The starting design is a 93-residue minibinder that lays its β-strands against helices and a loop of the HTH-type transcriptional regulator YusO.

Target: MGENFVCDADILEKSGALFRRVWQEYQEYLTPEGSQVSPHQMYLLKLLERESTLTPSEIAGQFGITLGAATGFIDRVYKLGLITRTRSEEDRRLVLIQLTPEGVSQLRAFEQQQKQKHRDIINKIGLPEIIAMNQSLEKFLKVLEELGGRE

Starting binder: MKIEIYDEDGDLVGEKKSSSFSVLRIKEDESLFNEILDFALSYRRKFLNLIAVATSTDEDGNEYELRLVYRKEFVSLILTENDEIIEDKFFFL

Binder F74, F90 and F92 gather around target Y43. Binder R67 and R71 hydrogen-bond to the target backbone at G64 and G61, while binder D83 and D88 bond to target T66 and H40. All structures and binding changes here are computed, not measured. Each design is compared with the baseline, the best design so far, and substitutions always refer to the binder.

## Design 1: E73V+F92T

E73V+F92T is predicted to strongly disfavor complex formation. Binder E73 hydrogen-bonds to target Y43 and forms a salt bridge with target R50, while F92 rests against target P39, Y43, K46 and F110. Losing either the charge or the ring could explain why no reliable pose emerges.

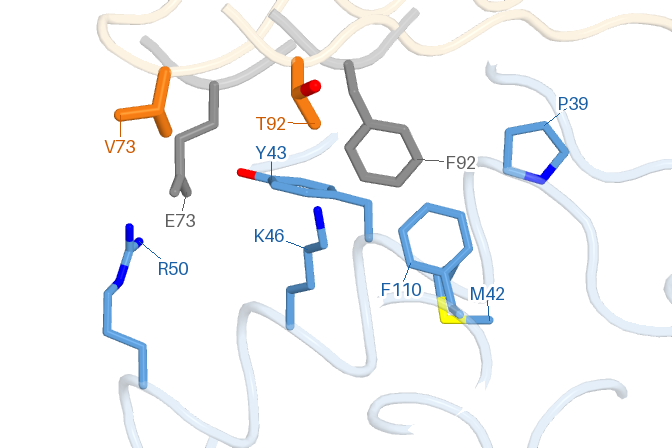
E73V+F92T near target Y43, R50 and F110, with old side chains gray, new ones orange and target residues blue. Only one of the repeated predictions is pictured each time, with dashes for its possible hydrogen bonds; the text follows the consensus of the predictions, so the two can differ.

## Design 2: I85Y+F90S

The I85Y+F90S variant is modelled to bind far less tightly than the baseline. Serine cannot cover target P39, H40 and Y43 as F90 does, and tyrosine may crowd target A69, which I85 touches. The variant's placement is uncertain.

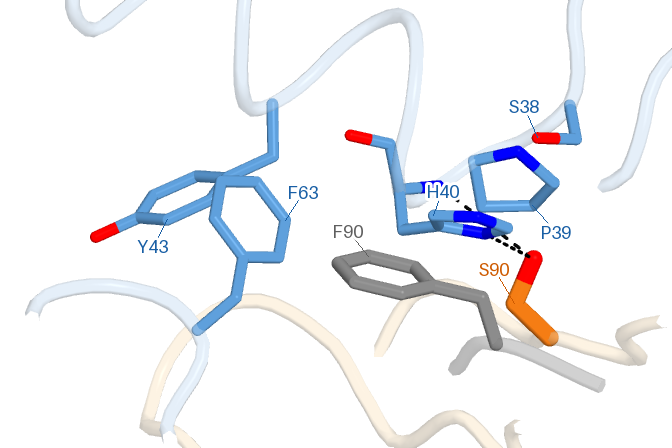
F90S beside target P39, H40 and Y43.

## Design 3: S56E+I78V

The thing to know about S56E+I78V is that it strengthens the predicted interaction. Position 56 makes no lasting target contact either way. I78 leans on target H40, whereas the shorter valine only grazes target H40 and I65, so the contacts do not explain the gain. Both substitutions enter the baseline.

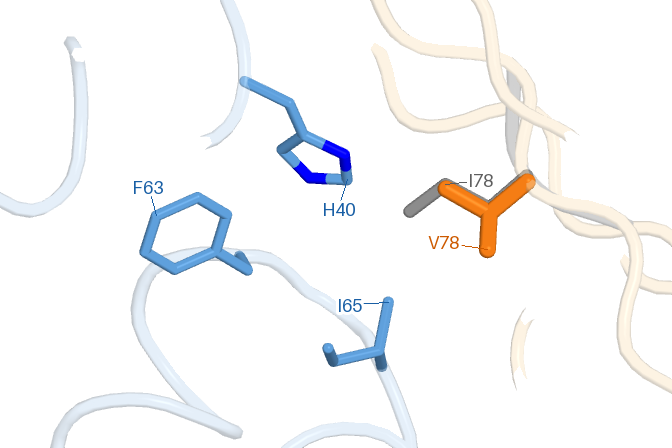
I78V near target H40, F63 and I65.

## Design 4: R71M+F92Y

The R71M+F92Y substitutions reduce computed affinity. Y92 retains the phenylalanine's contacts and adds hydrogen bonds to the backbone of target P39 and Y43. M71 loses arginine's bond to target G61 and merely brushes target Q62 and G64. The missing donor is a plausible cause, though the tyrosine may contribute.

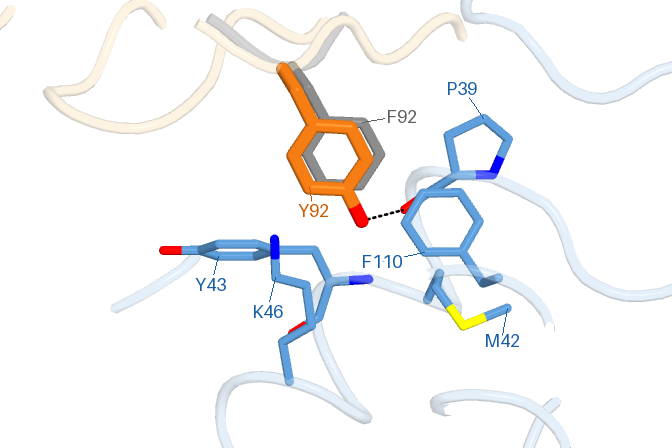
F92Y among target P39, Y43, K46 and F110.

## Design 5: R44A+K89R

The R44A+K89R variant is expected to keep roughly the baseline's affinity. Neither position, in helix 1 and strand 6 respectively, engages the target steadily before or after. The pair is not carried forward.

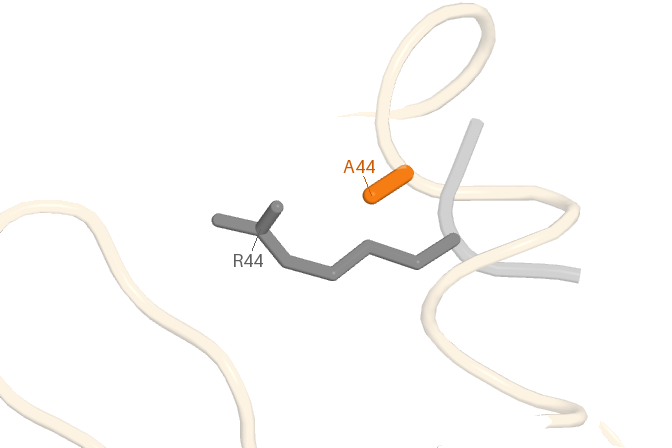
R44A, with no target residue close enough to draw.

## Design 6: V69L+E84V

V69L+E84V is predicted to disfavor complex formation sharply, leaving no dependable pose. V69 lies against target G64, where a longer leucine may not fit. E84V also removes the carboxylate that pairs with target R76.

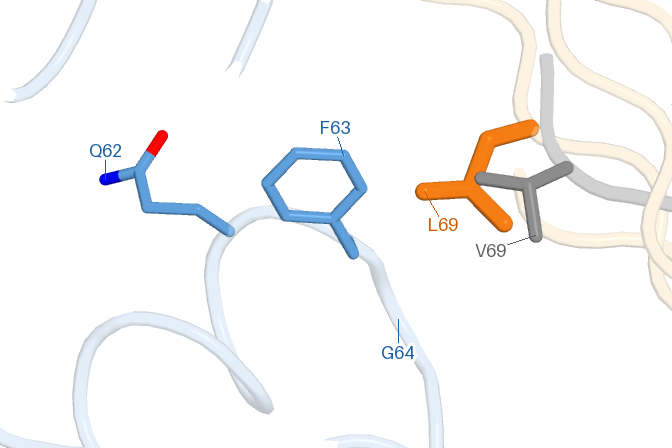
V69L beside target Q62, F63 and G64.

## Design 7: V78M+F92G

The V78M+F92G variant is modelled to bind much less tightly. Glycine removes the whole side chain seated among target P39, Y43, K46 and F110, probably a costly loss of nonpolar packing. Methionine adds bulk near target H40 and I65, but the pose is too uncertain to judge its fit.

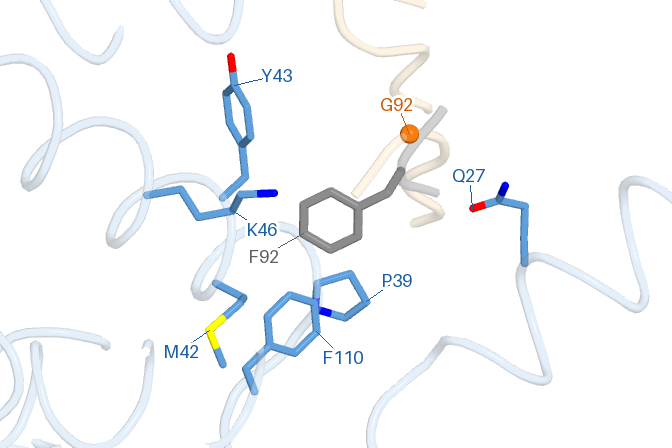
F92G near target P39, Y43 and F110.

## Design 8: L50I+R71K

The point about L50I+R71K is that it strengthens the computed interaction. K71 keeps the hydrogen bond to the backbone of target G61 and adds one at target Q62. Lysine's flexible chain and amino group may suit these carbonyls, although position 50, without steady target contact, could help indirectly. Both substitutions join the baseline.

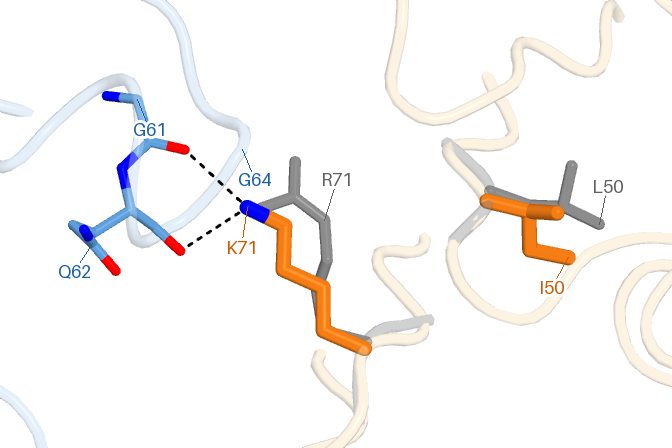
L50I+R71K with target G61, Q62 and G64.

## Design 9: I26V+F90M

The I26V+F90M substitutions reduce predicted affinity. Position 26 has no steady target contact. M90 keeps the ring's partners and also reaches target F63, but binder I85, F91 and F92 lose contact with target F73, W23 and K46, respectively. The rigid ring may help seat all of strand 6.

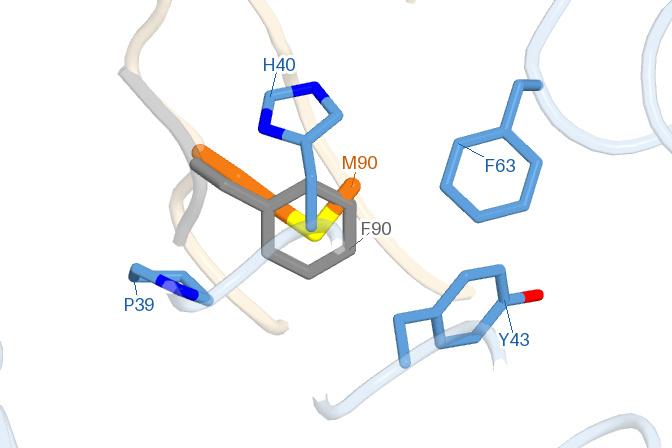
F90M among target P39, H40, Y43 and F63.

## Design 10: D83L+I85K

The D83L+I85K variant is expected to lose much of its affinity and cannot be placed reliably. Leucine's side chain cannot reproduce the hydrogen bond from D83 to target T66. Lysine brings a charge to the spot where I85 meets nonpolar target A69 and F73.

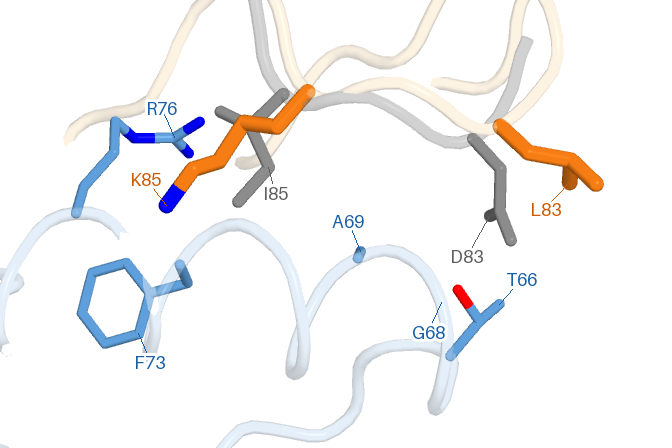
D83L+I85K laid onto the earlier pose, near target T66, A69 and F73.

## Design 11: R67V+S76A

R67V+S76A is predicted to disfavor complex formation heavily, with no clear binding orientation. R67 donates a hydrogen bond to the backbone of target G64, which valine's side chain cannot do. S76 only skims target F63, making the arginine the likelier loss.

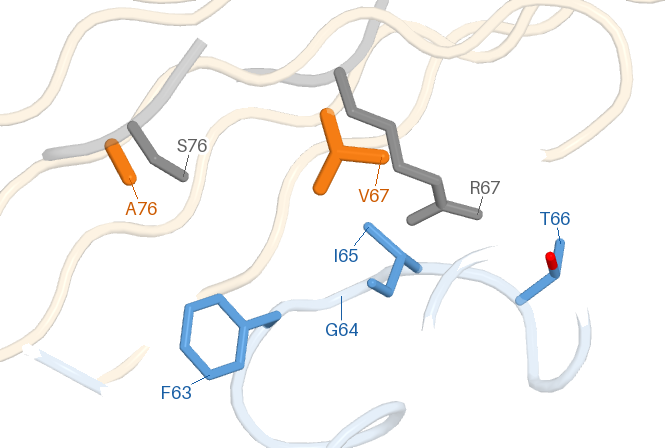
R67V+S76A beside target F63, G64 and I65.

## Design 12: E65K+D88G

The E65K+D88G variant is modelled to bind far more weakly, in an uncertain position. E65 scarcely reaches target T66, whereas D88 both presses against target H40 and hydrogen-bonds to it. Glycine removes that side chain and may loosen the strand, though the charge reversal at 65 could also matter.

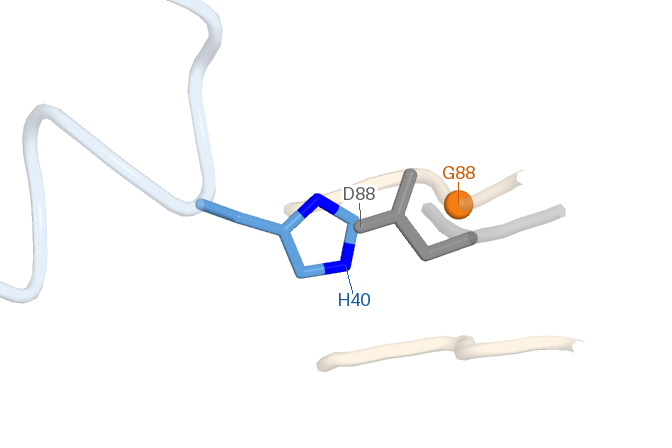
D88G beside target H40.

## Design 13: D88K+F92Y

The thing to know about D88K+F92Y is that it greatly weakens the predicted interaction, leaving no trustworthy pose. Lysine replaces a hydrogen-bond acceptor beside target H40 with a long, positive donor. Because Y92 retains its packing in design 4, suspicion falls mainly on D88K.

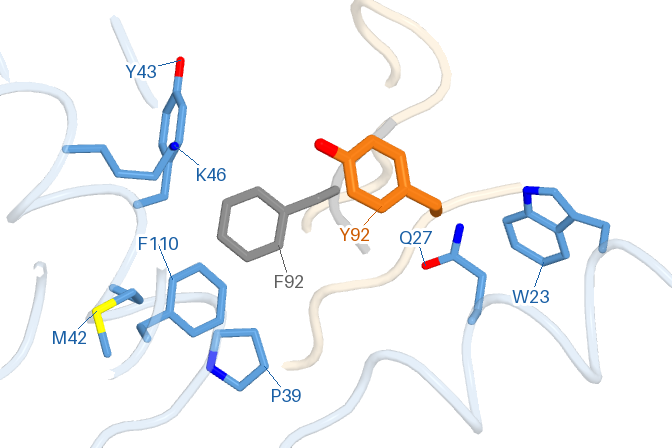
F92Y laid onto the earlier pose, near target P39, Y43 and F110.

## Design 14: K71E+F92Y

The K71E+F92Y substitutions sharply reduce computed affinity, and the pose is unresolved. Glutamate cannot donate lysine's hydrogen bonds to target G61 and Q62 and may repel their carbonyls. This fits the milder loss with neutral methionine in design 4, although both designs also carry F92Y.

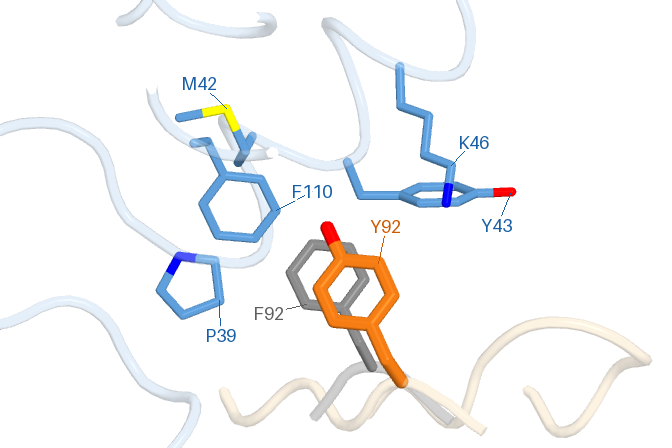
F92Y beside target M42, Y43 and K46.

## Design 15: E65S+F74W

The E65S+F74W variant is expected to lose considerable affinity, with no convincing fit. F74 nestles against target Y43 and F63, where tryptophan may be too large. E65 makes only glancing contact with target T66, but its replacement cannot be cleared of a role.

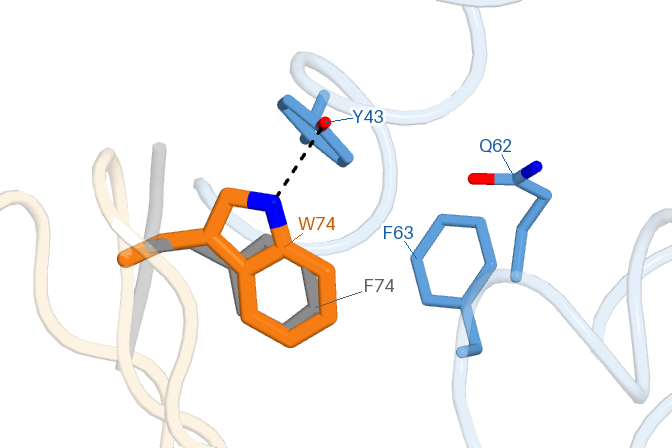
F74W near target Y43, Q62 and F63.

## Design 16: F21G+L37A

F21G+L37A is predicted to favor complex formation. Neither position, in a loop and helix 1 respectively, holds a steady target contact before or after. Elsewhere, binder R67 regains packing against target I65, K71 loses its bond to target Q62, and binder R45 approaches the like-charged target R150. These mixed changes do not readily explain the gain. Both substitutions are kept.

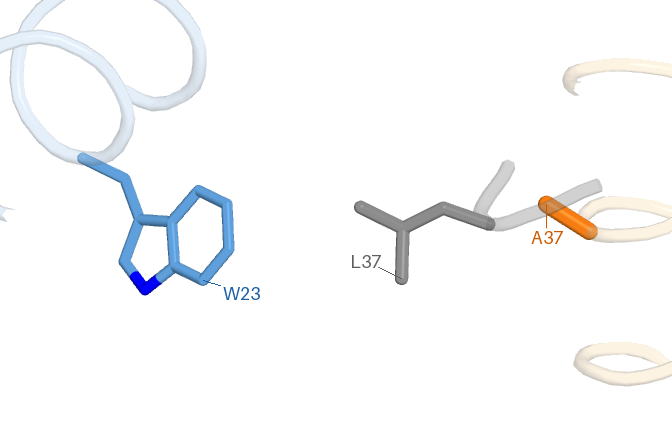
L37A with target W23.

## Design 17: R67N+F90N

The R67N+F90N variant is modelled to bind far less tightly, without a settled pose. Asparagine may be too short to replace R67 at target G64 and I65, and too small and polar to replace F90 against target P39, H40 and Y43.

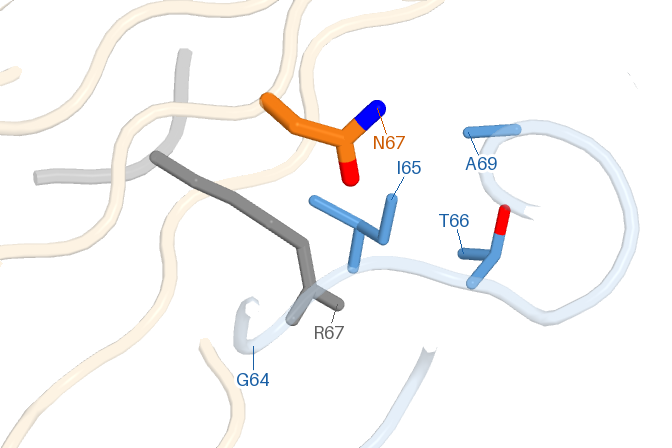
R67N near target G64, I65 and T66.

## What the target favors

Design 16 is the best overall, with far stronger predicted binding than the start. It carries F21G+L37A+L50I+S56E+R71K+I78V.

Final binder: MKIEIYDEDGDLVGEKKSSSGSVLRIKEDESLFNEIADFALSYRRKFLNIIAVATETDEDGNEYELRLVYKKEFVSLVLTENDEIIEDKFFFL

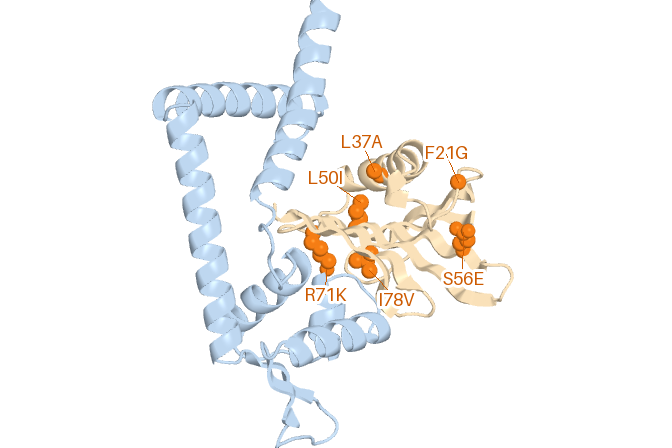
The final complex, with the target pale blue, the binder pale orange and substituted side chains as orange spheres.

Because substitutions come in pairs, preferences at single positions remain inferences. The predictions favor phenylalanines at binder 74, 90 and 92 around target Y43, compact nonpolar side chains at 69 and 78 against target G64 and I65, and isoleucine at 85 against target A69 and F73.

Around this packing, they favor positively charged donors to the target backbone, arginine at binder 67 and lysine at 71. They also favor retaining carboxylates at binder 73, 83 and 88, facing target R50, T66 and H40.

The changes to avoid are shrinking or enlarging the three rings, crowding target G64, placing a charge at binder 85, and removing or reversing the charges of the hydrogen-bonding side chains.